Mutations in a nanobody designed against an Acinetobacter helix-turn-helix domain-containing protein

Target sequence: MNAKNRLNTPVLTIEHLKNVIESGNENAYATAMQLVEKPLLEITLTHTRGNQTKAAEILGLNRGTLRTKLKAHGMIVSEK

Starting nanobody, numbered sequentially along the chain: EVQLVESGGGLVQAGGSLRLSCVASGITVEDDQLAWYRQPPGNERDWVATIEEGYLTYADSVKGRFTVSRDNAKNTLYLQMNSLEPEDTATYYCWDFENEIWGQGTLVTVSS

All structures are computational models, and the effects on binding are estimates drawn from them that have not been tested experimentally.

1. If the binder undergoes the mutation Tyr55 to Asn, in CDR2, its complex with the target is predicted to form far less readily. In the starting design, which serves as the parent, Tyr55 rests against target Arg67, Lys71 and Ile76, and its backbone hydrogen-bonds to target Gln52. The mutant cannot be placed reliably, but a small amide probably cannot cover the surface that the ring does.

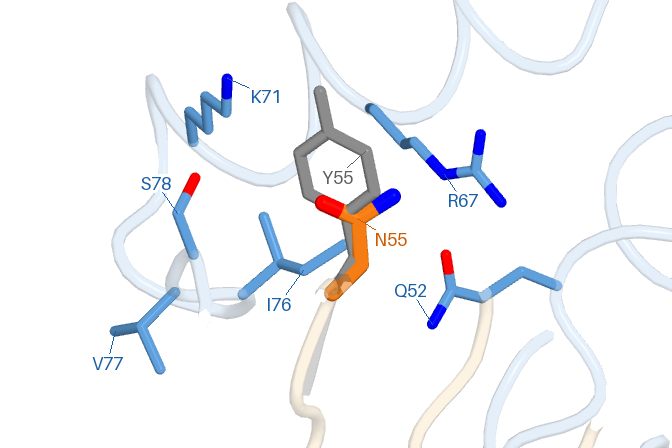
Tyr55 to Asn overlaid on the parent's pose, with the old side chain gray, the new one orange and target residues, including Arg67, Lys71 and Ile76, blue. Throughout, dashed lines are the polar contacts of just the one model drawn; the description keeps to bonds found in a majority of the models.

2. Gly54 to His, in CDR2, lowers the predicted affinity. The parent's glycine forms a backbone-to-backbone hydrogen bond with target Glu79. The mutant's binding mode is uncertain; an added side chain may restrict a loop conformation that glycine adopts easily.

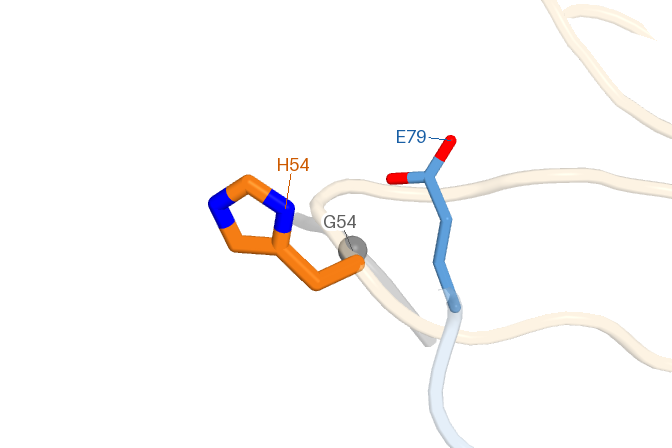
Gly54 to His, shown with target Glu79.

3. As a variant of the parent, Gly54 to Lys is a weaker predicted binder. Lysine could in principle pair with the carboxylate of target Glu79, but no dependable model supports such a pairing. Losing glycine appears to outweigh any benefit of complementary charge.

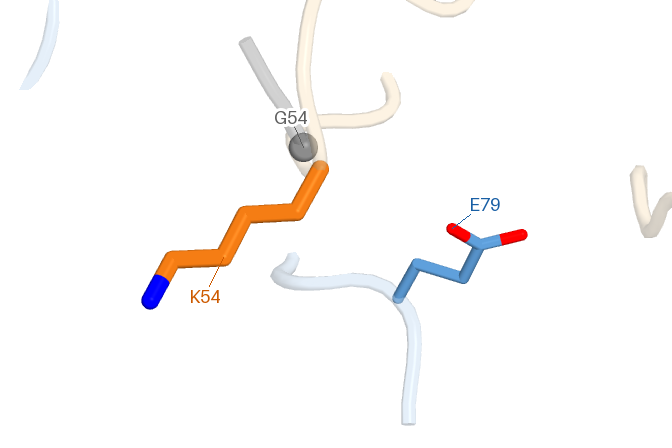
Gly54 to Lys, shown with target Glu79.

4. Were the binder to take on Thr50 to Leu, in CDR2, the expected result would be a large loss of binding. Thr50 hydrogen-bonds to the backbone of target Arg49 and lies against target Gly50. Leucine is bulkier and has no hydroxyl to make that bond, a plausible explanation, although the mutant's own contacts are unresolved.

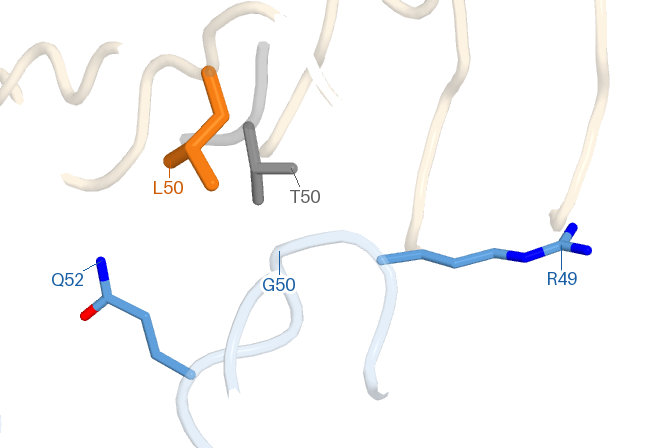
Thr50 to Leu, with target Arg49, Gly50 and Gln52.

5. The Leu56 to Asn mutant, in CDR2, looks like a large step backward in predicted binding. Leu56 pairs its backbone with that of target Val77 and packs against both Val77 and Glu79. No trustworthy pose emerges for the mutant, but a polar amide is presumably a poor partner for the nonpolar valine.

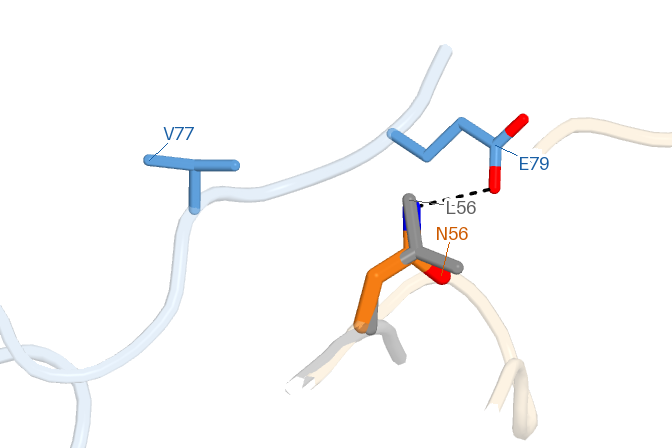
Leu56 to Asn, with target Val77 and Glu79.

6. If the mutation is instead Leu56 to Pro, the complex is expected to form much less readily than the parent's. Proline lacks a backbone amide hydrogen and constrains the chain, so it may disrupt the pairing with target Val77 as well as remove leucine's packing. The model is too uncertain to confirm this.

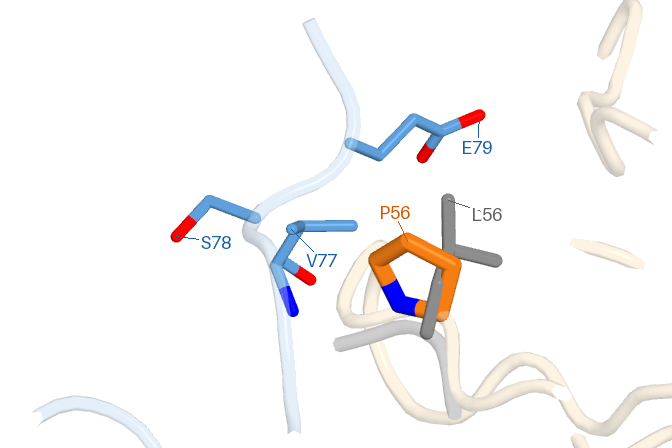
Leu56 to Pro overlaid on the parent's pose, with target Val77, Ser78 and Glu79.

7. Tyr55 to Trp raises the predicted affinity. Tryptophan retains the backbone hydrogen bond to target Gln52 and the packing against Arg67, Lys71 and Ile76, and it also reaches target Val77 and Ser78. The larger ring system seems to span the helix and the adjoining loop more fully. This mutant becomes the parent.

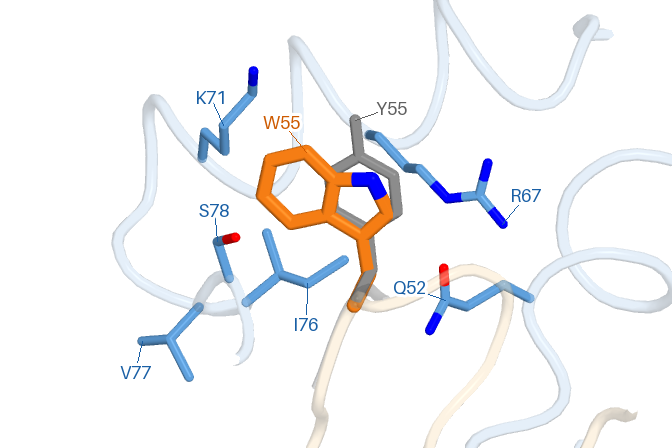
Tyr55 to Trp, with target Gln52, Arg67, Lys71, Ile76, Val77 and Ser78.

8. As a variant of the new parent, Thr50 to Ile is predicted to bind far more weakly. Isoleucine keeps threonine's β-branching, but its side chain cannot hydrogen-bond to the backbone of target Arg49. The mutant has no reliable placement; taken with leucine, it suggests that this site needs the hydroxyl, a small side chain, or both.

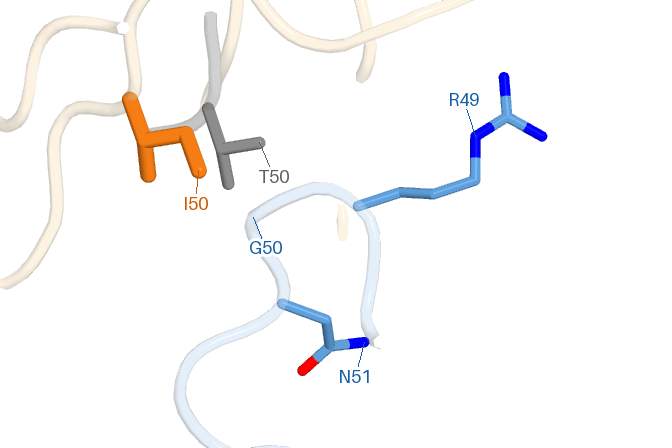
Thr50 to Ile, with target Arg49, Gly50 and Asn51.

9. Were the binder to acquire Leu56 to Arg, modeled binding would fall sharply. Arginine might be attracted to target Glu79, but it replaces a compact hydrophobic group beside target Val77 with a long, charged one. With the mutant's pose undetermined, lost nonpolar packing is the likely cause.

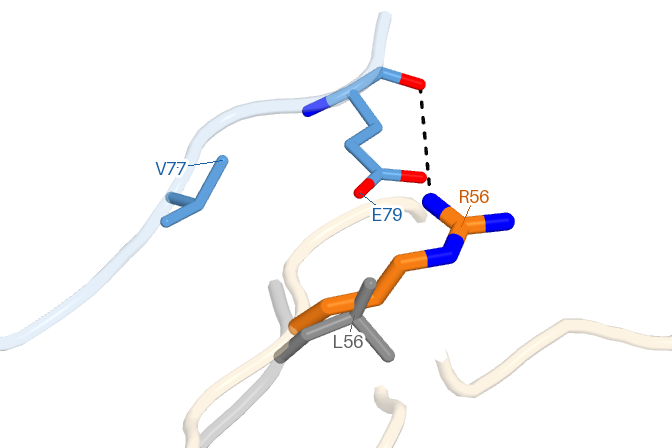
Leu56 to Arg, with target Val77 and Glu79.

10. The Leu56 to Asp mutant looks like a major setback in the predictions, and its contacts cannot be assigned. Aspartate could be repelled by target Glu79. However, neutral and positive replacements also fare badly, which points to the loss of leucine's fit against target Val77 as the shared cause.

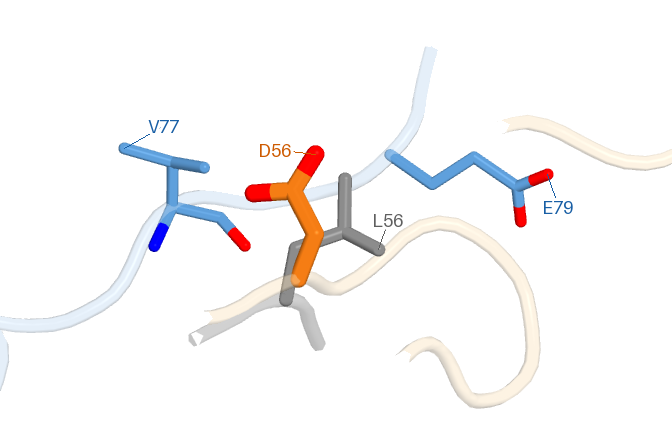
Leu56 to Asp overlaid on the parent's pose, with target Val77 and Glu79.

11. If the binder undergoes Glu53 to Asp, in CDR2, the complex is predicted to form about as readily as before. Aspartate preserves the salt bridges to target Arg63 and Arg67 and the packing against Arg67, while binder Glu52 gains a salt bridge to Arg63. These flexible arginines apparently accept a carboxylate at either length. The parent keeps Glu53.

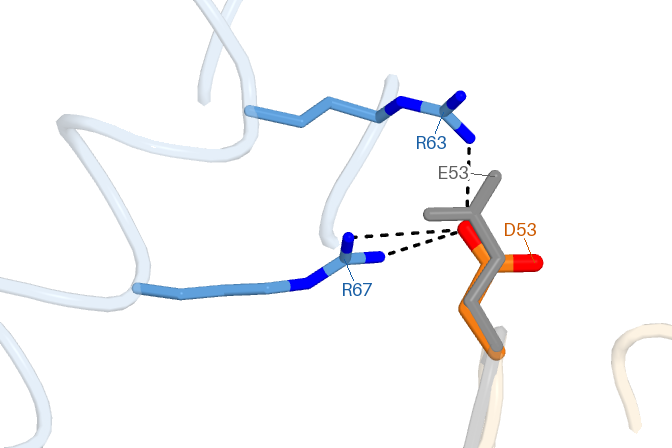
Glu53 to Asp, with target Arg63 and Arg67.

12. Thr57 to Ser, in CDR2, reduces the computed affinity. Threonine sits against target Leu45 and Ile76, whereas serine only grazes these residues and target Gly50 and Met75. The missing methyl group probably leaves this largely nonpolar patch underfilled.

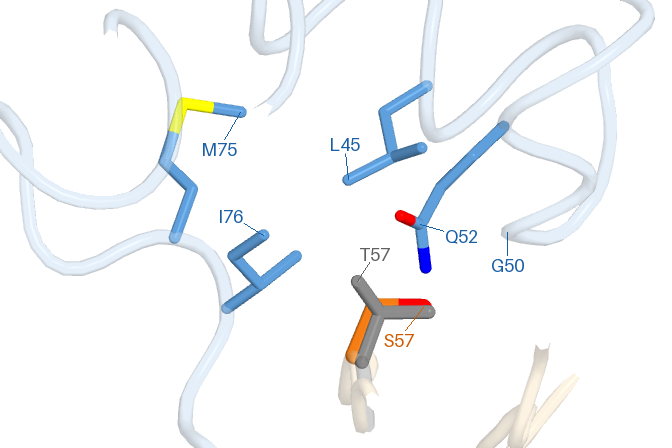
Thr57 to Ser, with target Leu45, Gly50, Met75 and Ile76.

13. As a variant of the parent, Gln33 to Ile, in CDR1, is a stronger predicted binder. Glutamine hydrogen-bonds to and packs against target Asn51, while isoleucine makes only glancing contact with target Asn51 and Thr53. Elsewhere, binder Thr57 gains packing against target Gly50, and binder Phe97 against target Arg49. The binder also loses the Glu52 salt bridge and Glu53 packing with target Arg67, and the Trp55 backbone hydrogen bond to target Gln52. These mixed changes do not clearly explain the gain. The mutant, which retains Trp55, becomes the parent.

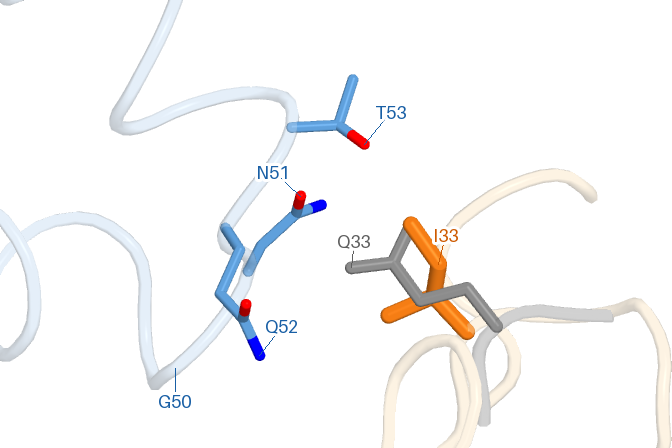
Gln33 to Ile, with target Gly50, Asn51, Gln52 and Thr53.

14. Were this parent to take on Thr57 to Val, essentially no change in binding would be expected. Valine keeps the contacts with target Leu45 and Gly50 and adds one with Gln52. Binder Glu52 gains packing against target Thr53, and the Glu53 and Trp55 contacts lost in the preceding mutant return. Since valine resembles threonine in shape, the hydroxyl appears dispensable here. The parent keeps Thr57.

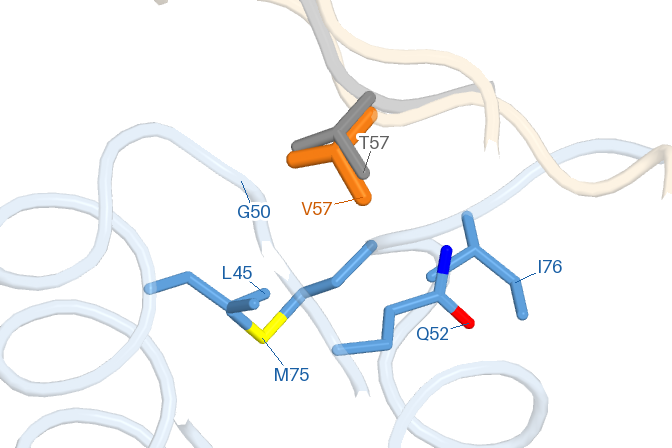
Thr57 to Val, with target Leu45, Gly50 and Gln52.

15. The Gly54 to Leu mutant looks like a step backward in modeled binding. The backbone hydrogen bond with target Glu79 persists, binder Glu52 gains salt bridges to target Arg63 and Arg67, and binder Arg70 adds a backbone hydrogen bond to Glu79. The contacts do not account for the decline, which may reflect strain in the loop.

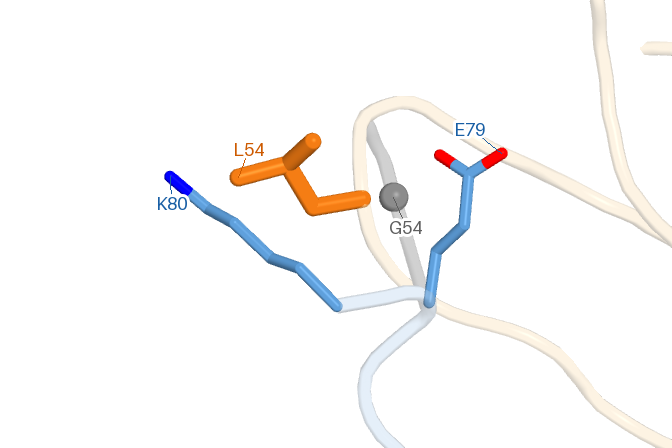
Gly54 to Leu, with target Glu79 and Lys80.

16. If the binder undergoes Gly54 to Thr, the complex is predicted to form less readily. Again the backbone bond to target Glu79 survives and binder Glu52 pairs with both target arginines, while binder Arg70 now packs against Glu79. That such different side chains all reduce predicted binding suggests a preference for glycine's backbone freedom, which contacts alone do not reveal.

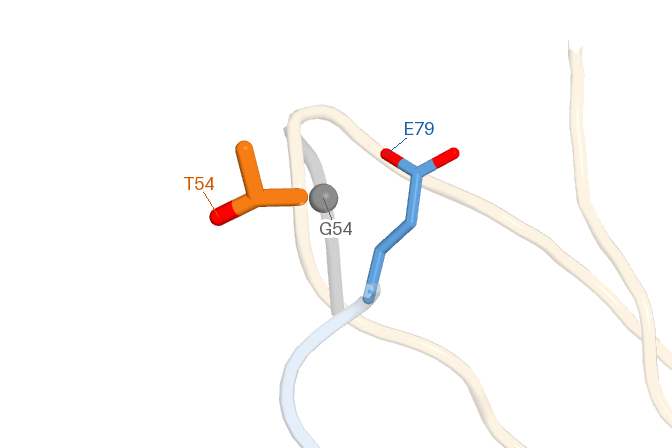
Gly54 to Thr, shown with target Glu79.

17. Thr57 to Gln greatly lowers the predicted affinity. Glutamine still lies against target Leu45 and Gly50. Binder Glu52 gains packing with target Thr53 and a salt bridge to target Arg67, against which binder Glu53 also packs again. The contacts leave the loss unexplained, though a longer polar side chain may fit poorly where compact threonine and valine are accommodated.

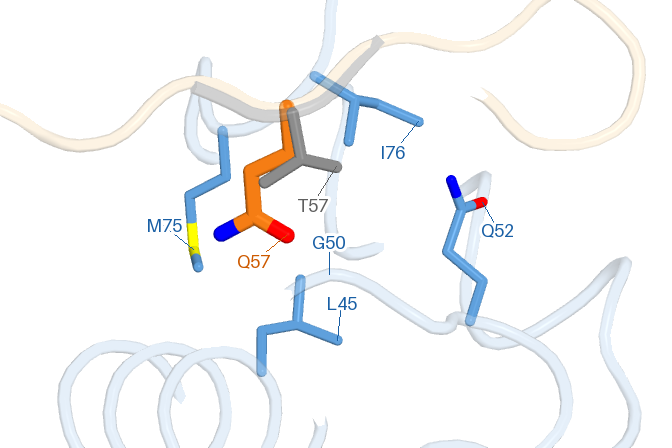
Thr57 to Gln, with target Leu45, Gly50, Gln52, Met75 and Ile76.

The best design carries Tyr55 to Trp and Gln33 to Ile. It is predicted to bind far better than the starting nanobody, and its interface is modeled with moderate confidence.

Final sequence: EVQLVESGGGLVQAGGSLRLSCVASGITVEDDILAWYRQPPGNERDWVATIEEGWLTYADSVKGRFTVSRDNAKNTLYLQMNSLEPEDTATYYCWDFENEIWGQGTLVTVSS

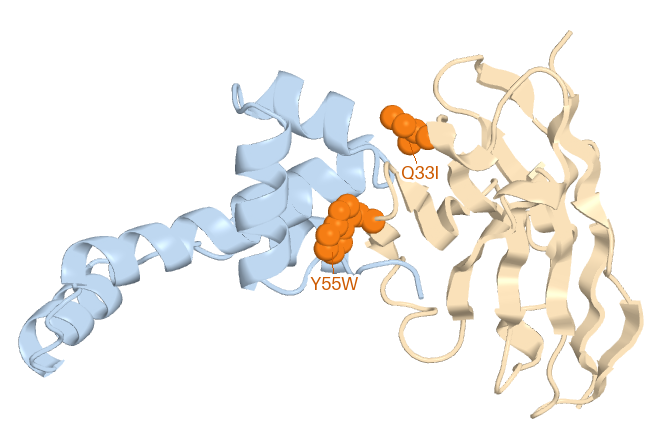
The final complex, with the target pale blue, the binder pale orange and the mutated side chains, Ile33 and Trp55, as orange spheres.

The predictions favor an interface carried mainly by CDR2. Binder position 55 prefers a large aromatic, with tryptophan extending from target Arg67 and Lys71 to the loop from Ile76 to Ser78. On either side, Gly54 and Leu56 pair with the backbone of target Glu79 and Val77, and leucine adds nonpolar packing. Position 53 accepts either acidic residue opposite target Arg63 and Arg67. Position 50 favors small, hydrogen-bonding threonine, whereas position 57 appears to need a compact β-branched shape, supplied by threonine or valine. Isoleucine is preferred to glutamine at position 33, for unclear reasons.

Other binder contacts were not probed by mutation: Tyr37, Trp47 and Phe97 meet the target loop around Arg49, Glu52 hydrogen-bonds to target Gln52 and Thr53, and Ile51 and Arg70 engage target Glu79. The predictions argue against replacing Gly54, and against larger aliphatic residues at binder position 50, a small polar residue at 55, polar or charged residues or proline at 56, and either a smaller or a longer polar side chain at 57.